The target is a cyclophilin-like domain-containing protein from Ruminococcus difficilis.

Target sequence: MLQMKIGETSVQVEWEDNESVQALRELCFGQPLTIRMSMYGSFEQVGAIGEKLPRNDRQTTTSAGDIVLYSGSNIVIFYGSNNWSYTRLDR

Starting binder sequence: DEVEFVPPKSFEATIYELDDDDDAALAEYKENAARLLGLFLVRLKDGSTVNVLVVEKNGKILYAYLN

A model of the two together, with the target as the first chain:
């Protein structure tokens, strides 16, 4: 079961059932994946995974708390809304 | 692609696979996990900024500074 901590806080994530999440699960098997997140623009936090995951990008409108895969290699956590081509990682 | 804007503060997110056979870890996760409401960049009175994590747990809103 994939878990996420933001800083020291464990957060509940309902992970999507897709190829991208499955690949992320396999990447994290055996050891945690730590991603340094930085602000990008005015409503998203972005961090490089260090690996390229499978993606199925779709036009997506995001809300605060959404987690997506951008360009196969970056995890994005939103604190506002955006509409762009992403692969969702959470429901 | 690397982002040109580097905010004054960053934070770490950790993603890990919890072993389904580790009952203590599963219980700790269920006990402690909070629903993510948002992550905000907040400007303080002294002009500094801090990332604030907003979560809901047991019907209460909680705040954590990600400094």
């Amino acid at each position: 079961m994939l878990q996420m901590k933001i800083g020291e806080t464990s957060v509940q994530v309902e992970w999507e059932d897709n190829e991208s999440v499955q690949a992320l699960r396999e990447l994290c098997f055996g050891q945690p994946l730590t991603i340094r997140m930085s602000m990008y623009g005015s409503f998203e936090q972005v961090g490089a995974i260090g690996e390229k995951l499978p993606r199925n990008d779709r036009q997506t409108t995001t809300s605060a708390g959404d987690i997506v895969l951008y360009s196969g290699s970056n995890i994005v956590i939103f604190y506002g809304s955006n509409n762009w081509s992403y692969t969702r990682l959470d429901r | 692609d690397e982002v040109e804007f580097v905010p004054p503060k960053s934070f770490e997110a950790t993603i890990y696979e919890l072993d389904d056979d580790d009952d203590a870890a599963l219980a700790e996760y269920k006990e402690n996990a909070a629903r993510l409401l948002g992550l905000f960049l907040v400007r303080l009175k002294d002009g500094s900024t801090v990332n604030v994590l907003v979560v809901e747990k047991n019907g209460k809103i909680l705040y954590a500074y990600l400094n």

All structures and outcomes described here are computational predictions, and none has been measured experimentally.

## Design 1: I15R and N51S

With I15R and N51S, the binder ranks far worse than the starting sequence, which remains the baseline. Binder I15 lies in the first strand, against target M4, L24 and C28, while N51, in the third strand, hydrogen-bonds to target Q45. The variant cannot be placed reliably on the target. Burying a charged arginine among nonpolar side chains is the likely cause, although the two edits are not separated.

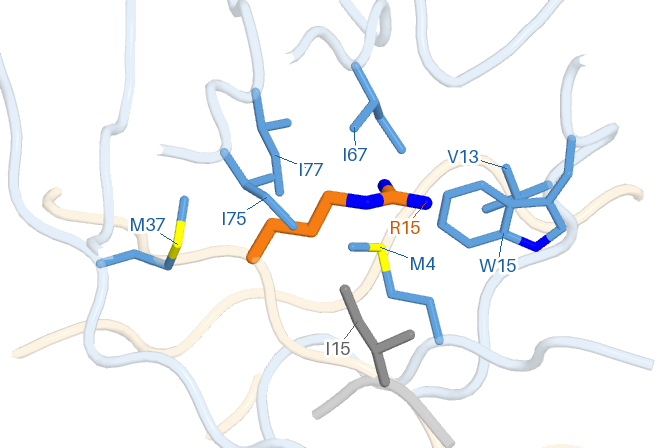
I15R laid onto the baseline pose, with the old side chain gray, the new one orange, and target residues including M4, W15 and I75 blue. Throughout, dashed lines are the polar contacts of just the one model drawn; a bond that most other predictions lack is treated as absent in the text.

## Design 2: E17L and L37I

E17L and L37I leave predicted binding about the same and are not kept. Binder E17 forms a salt bridge with target R25 and hydrogen bonds to the backbone of M1 and L2. Leucine gives these up but rests against target M1, L2, C28 and F29, perhaps an even trade. Binder position 37 only grazes the target with either side chain.

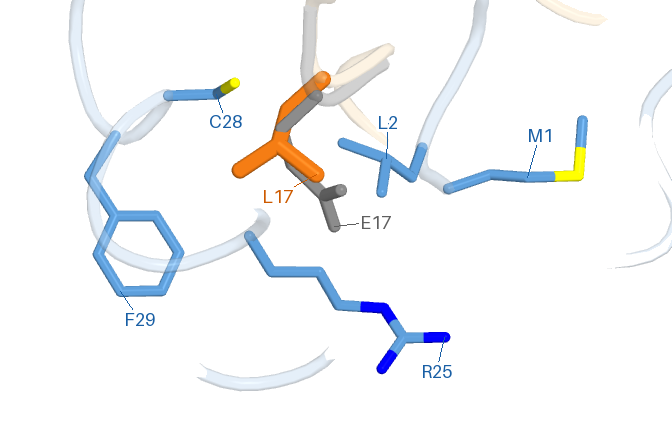
E17L beside target M1, L2, R25, C28 and F29.

## Design 3: F11W and L66K

The pair F11W and L66K ranks worse, so the baseline stands. Binder F11 sits against target I6, M37 and Q45, and the binder's loop residue L66 also covers I6. No dependable complex emerges for the variant. Tryptophan may be too bulky, or lysine too polar, for this largely hydrophobic patch.

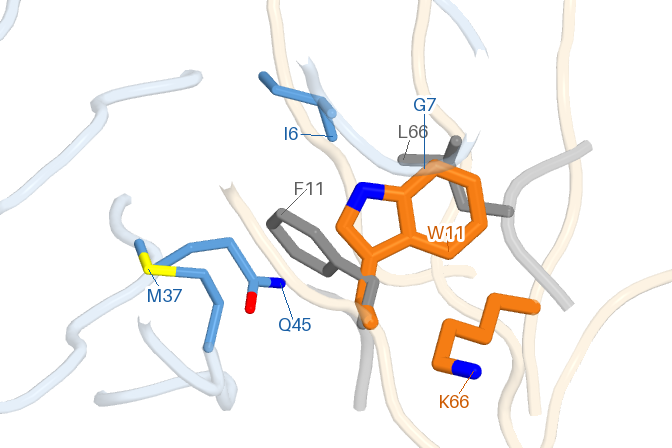
F11W and L66K with target I6, G7, M37 and Q45.

## Design 4: F40E and L62R

F40E and L62R strengthen predicted binding, and this design becomes the baseline. Binder position 40 only brushes target Y79 before and after, and position 62 makes no lasting contact. Binder N51 gains a hydrogen bond to target Y79, but the edited residues' own contacts do not explain the improvement.

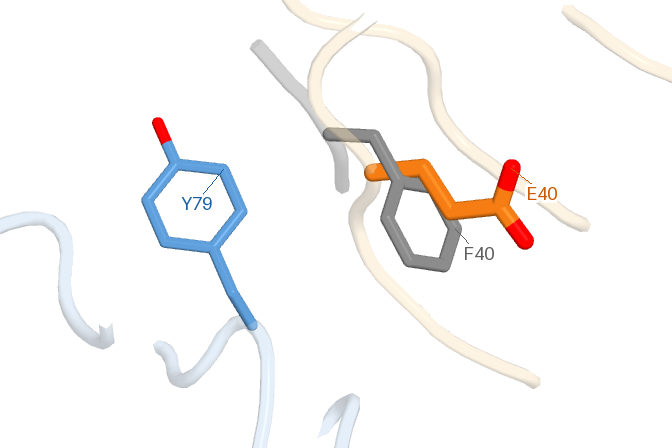
F40E near target Y79.

## Design 5: A13D and L39A

After A13D and L39A, predicted binding is far weaker, and both are discarded. Binder A13 pairs its backbone with target I35 and touches M37, while L39, in the second strand, meets target Q45, F78 and Y79. The variant has no trustworthy placement. Aspartate probably brings charge into a nonpolar space, and alanine would remove much of the contact with the aromatic rings; either could be responsible.

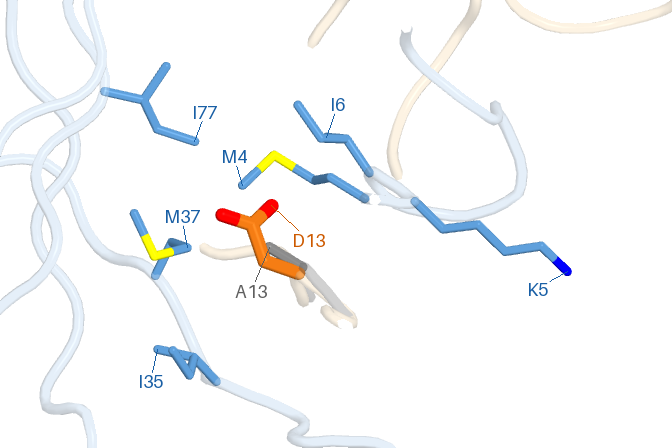
A13D among target M4, I6, I35, M37 and I77.

## Design 6: A33P and L41K

Combining A33P with L41K ranks far worse, leaving the baseline in place. Binder A33 lies in a loop against target S10 and Q12, and L41 contacts target M39 and Y79. The variant's position on the target is uncertain. Proline might disturb the backbone pairing of neighbouring binder A34, while lysine may suit the methionine and aromatic ring less well than leucine does.

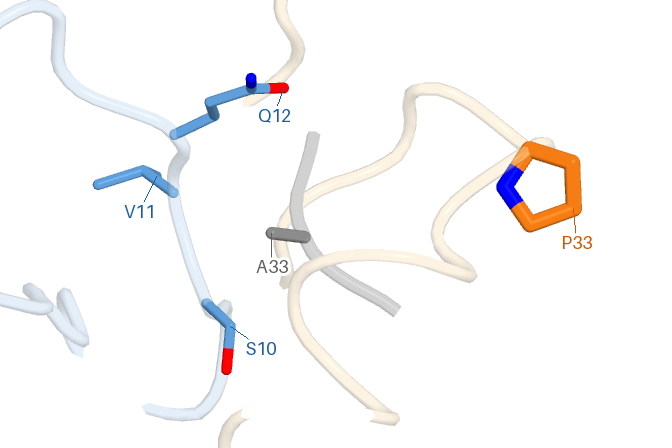
A33P laid onto the baseline pose beside target S10, V11 and Q12.

## Design 7: E17G and L18Q

E17G and L18Q make little difference to the ranking and are not carried forward. Glycine loses the salt bridge to target R25 but forms a backbone hydrogen bond with C28. Binder Q18 retains leucine's backbone bond to target M1 and its contact with Q3. This end of the first strand appears to rely more on its backbone than on these two side chains.

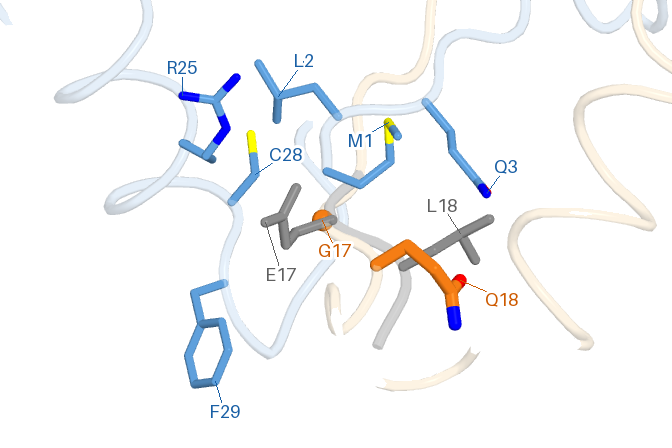
E17G and L18Q with target M1, Q3, R25 and C28.

## Design 8: E12D

On its own, E12D ranks level with the baseline, which is retained. The shorter acid keeps the backbone bond to target G7 and the contact with T34, and adds a salt bridge to R36. Binder T14 also gains a hydrogen bond to target T34. These polar contacts may do little more than repay the cost of displacing water.

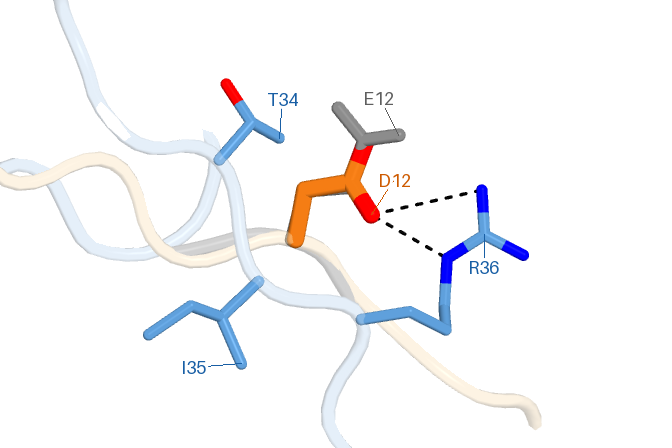
E12D beside target T34, I35 and R36.

## Design 9: Y16F

With Y16F, predicted binding is essentially unchanged, and tyrosine stays. Phenylalanine preserves the backbone bond to target Q3 and still lies against P32, though it no longer leans on Q3. The hydroxyl therefore seems dispensable.

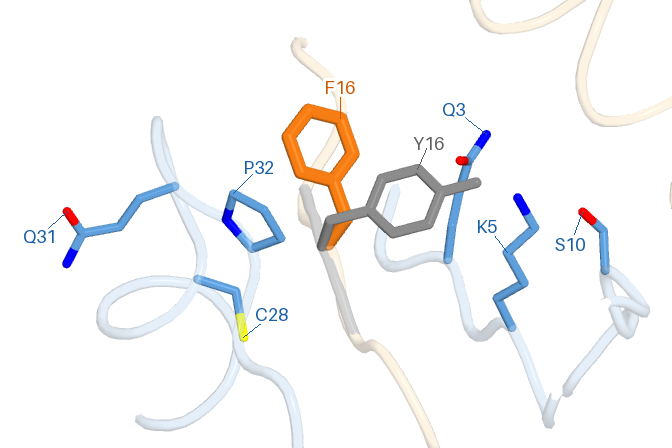
Y16F with target Q3, K5, Q31 and P32.

## Design 10: Y29E

Y29E ranks about the same and is set aside. From the binder's helix, Y29 hydrogen-bonds to target Q3 and the backbone of V11. Glutamate still touches Q3 but loses both bonds, while binder S10 gains one to target R36. The tyrosine's bonds appear either minor or readily offset.

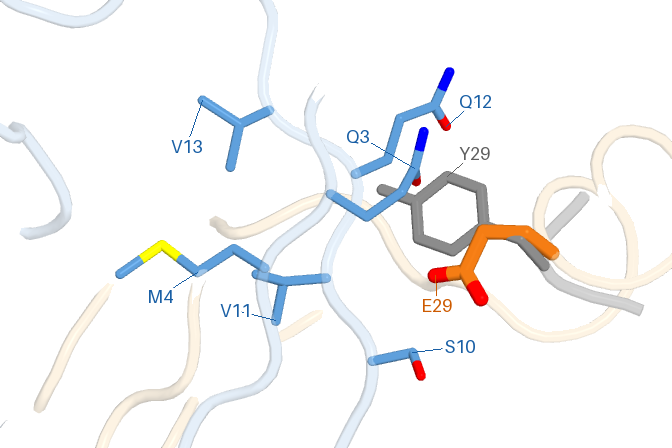
Y29E near target Q3, V11 and Q12.

## Design 11: N51Q and I61T

Together, N51Q and I61T have no appreciable effect on predicted binding, and neither is adopted. Glutamine makes the same hydrogen bonds to target Q45 and Y79 as asparagine, suggesting room for a longer amide. Binder position 61, in the fourth strand, has no persistent contact with the target in either form.

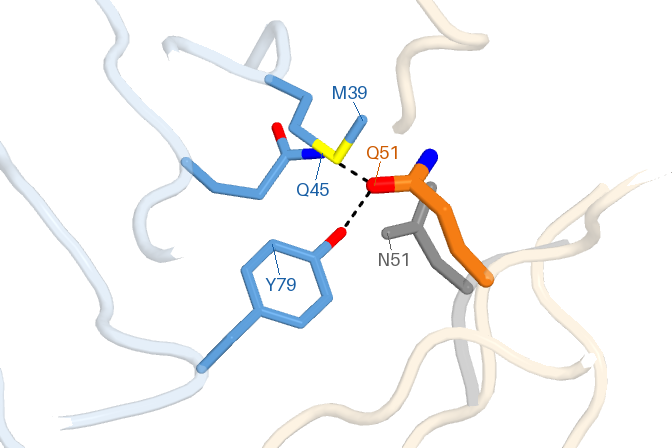
N51Q with target M39, Q45 and Y79.

## Design 12: E12R and E17K

The charge reversals E12R and E17K rank alongside the baseline and do not replace it. Binder R12 keeps the contacts with target G7 and T34. Binder K17 loses the salt bridge to target R25 and the bonds to M1 and L2, but remains against C28 and F29. Binder L36 and L39 gain nonpolar contacts, which may compensate, yet neither edited position seems to need a particular charge.

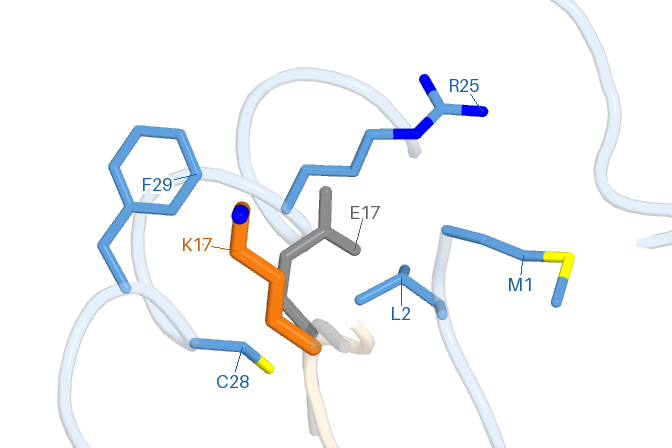
E17K beside target M1, R25, C28 and F29.

## Design 13: A33Y and L53I

A33Y and L53I weaken predicted binding and are dropped. Binder A33 fits against target S10 and Q12, whereas tyrosine hardly reaches Q12. Binder I53 meets target I6 and T9 just as leucine does. The contacts suggest that a large ring fits the loop poorly, though a cost from isoleucine's different branching cannot be excluded.

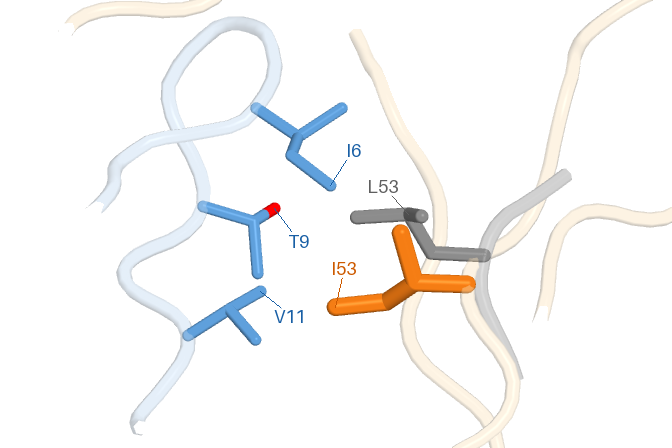
L53I with target I6, T9 and V11.

## Design 14: S10D and I15L

The design carrying S10D and I15L ranks better and takes over as the baseline. In the loop before the first strand, binder D10 keeps serine's hydrogen bond to target S38 and adds a salt bridge to R36. Binder L15 retains the backbone bond to target L33 and contacts with L2, M4 and L24, while exchanging C28 for W15. Charge pairing, a better hydrophobic fit, or both could account for the gain.

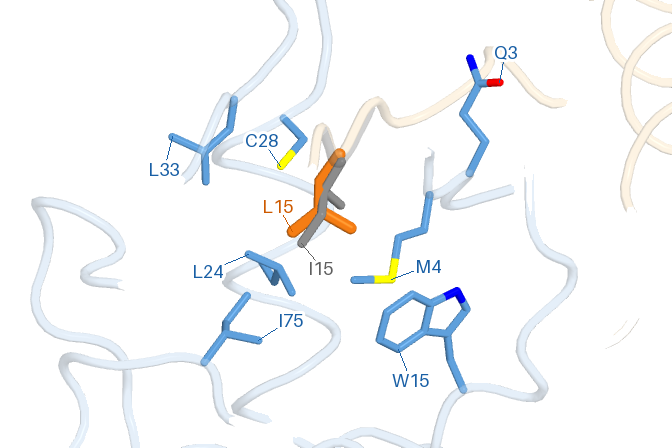
I15L among target M4, W15, L24, C28 and L33.

## Design 15: N51P

N51P gives stronger predicted binding and joins the baseline. Proline loses the hydrogen bonds to target Q45 and Y79 but stays against the Y79 ring. Meanwhile, binder K9 gains contact with target M39, and its backbone hydrogen-bonds to Q45. A few other contacts lapse, so the benefit may come from a local rearrangement in which target Q45 finds a new partner.

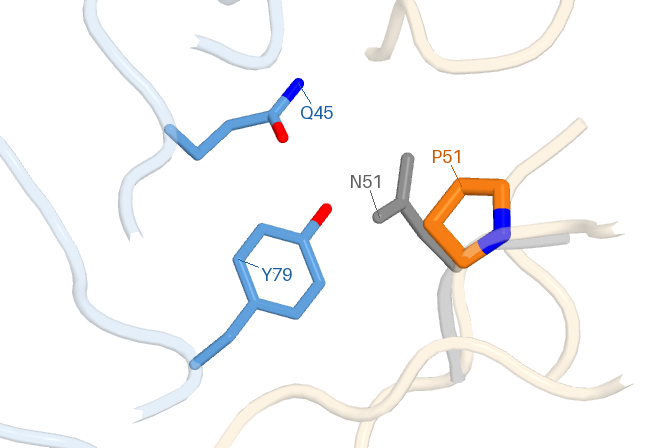
N51P beside target Q45 and Y79.

## Design 16: L18I and K30R

With L18I and K30R, the design ranks worse, and the baseline holds. Binder I18 keeps the backbone bond to target M1 and the contact with Q3, while helix position 30 only skims M1 with either residue. Binder Y16 loses contact with target Q31, but so small a change does not clearly explain the result.

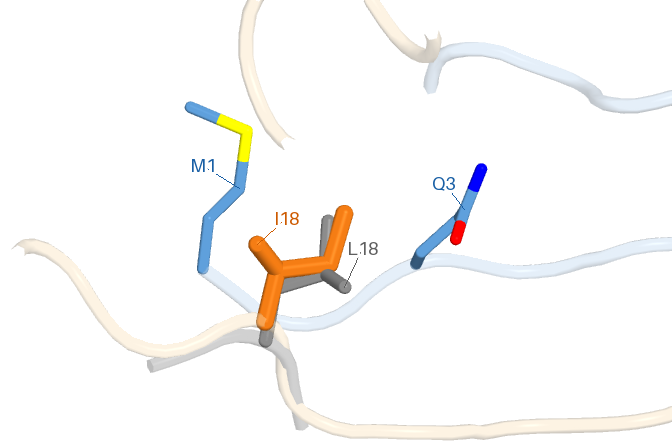
L18I with target M1 and Q3.

## Design 17: E12D and R35N

Pairing E12D with R35N makes predicted binding far weaker, and neither is kept. Binder D12 again forms a salt bridge with target R36, and position 35 remains marginal to target Q12. However, binder L36 loses its backbone bond to target Q12 and its contact with I67, and binder L26 leaves target M1. Since E12D alone is neutral in design 8, R35N may be unsettling the second strand. That earlier baseline lacks binder D10, though, so competition between two aspartates for target R36 is also possible.

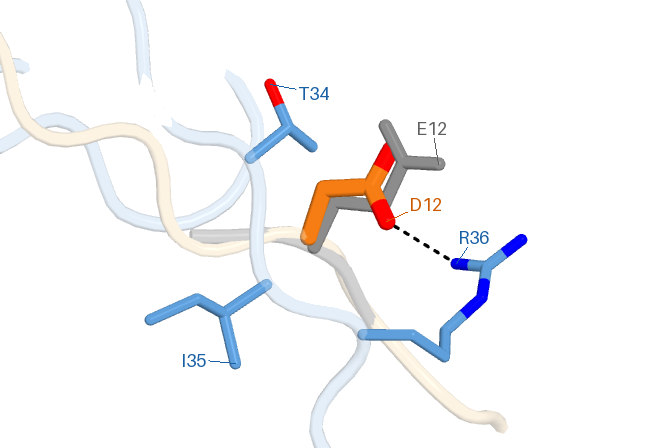
E12D with target T34, I35 and R36.

## The final design and the target's preferences

Design 15 is the best overall. It carries S10D, I15L, F40E, N51P and L62R, ranks far better than the start, and has a confidently predicted interface.

Final binder sequence: DEVEFVPPKDFEATLYELDDDDDAALAEYKENAARLLGLELVRLKDGSTVPVLVVEKNGKIRYAYLN

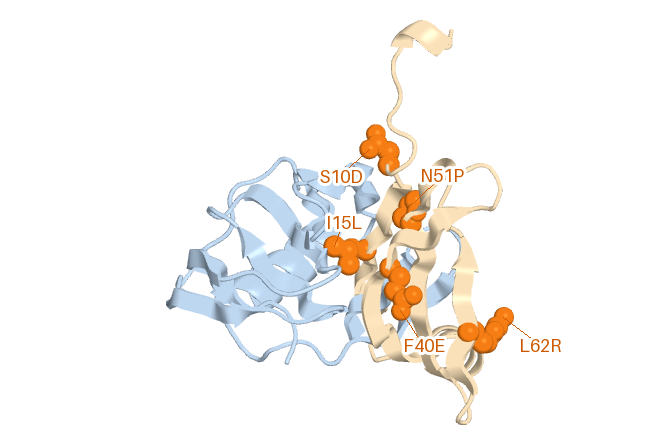
The final complex, with the target pale blue, the binder pale orange, and side chains that differ from the start as orange spheres.

The predictions favor a binder that pairs its strands with the target's. Binder residues 11 to 18 form a continuous run of backbone hydrogen bonds, and binder A34 and L36 add pairing around target S10 and Q12. The preferred side chains along this framework are mostly nonpolar: phenylalanine at binder position 11, alanine at 13 and 33, and leucine at 15, 39, 41, 53 and 66. Aspartate at 10 complements target R36. These preferences come from paired edits, whereas the benefit of proline at 51, against target Y79, is seen in isolation. Binder E40 and R62 are favored as a pair, for no evident interface reason.

Binder position 17 accepts varied side chains, and 12, 16 and 29 tolerate changes in the design 4 background, so an extra salt bridge or hydrogen bond does not by itself promise stronger predicted binding. The predictions argue against charge at the nonpolar positions, tryptophan at 11, proline or a large ring at 33, and trimming position 39. They also suggest caution at 18, 30 and 35, where edits that preserve their own contacts still appear in designs that rank worse.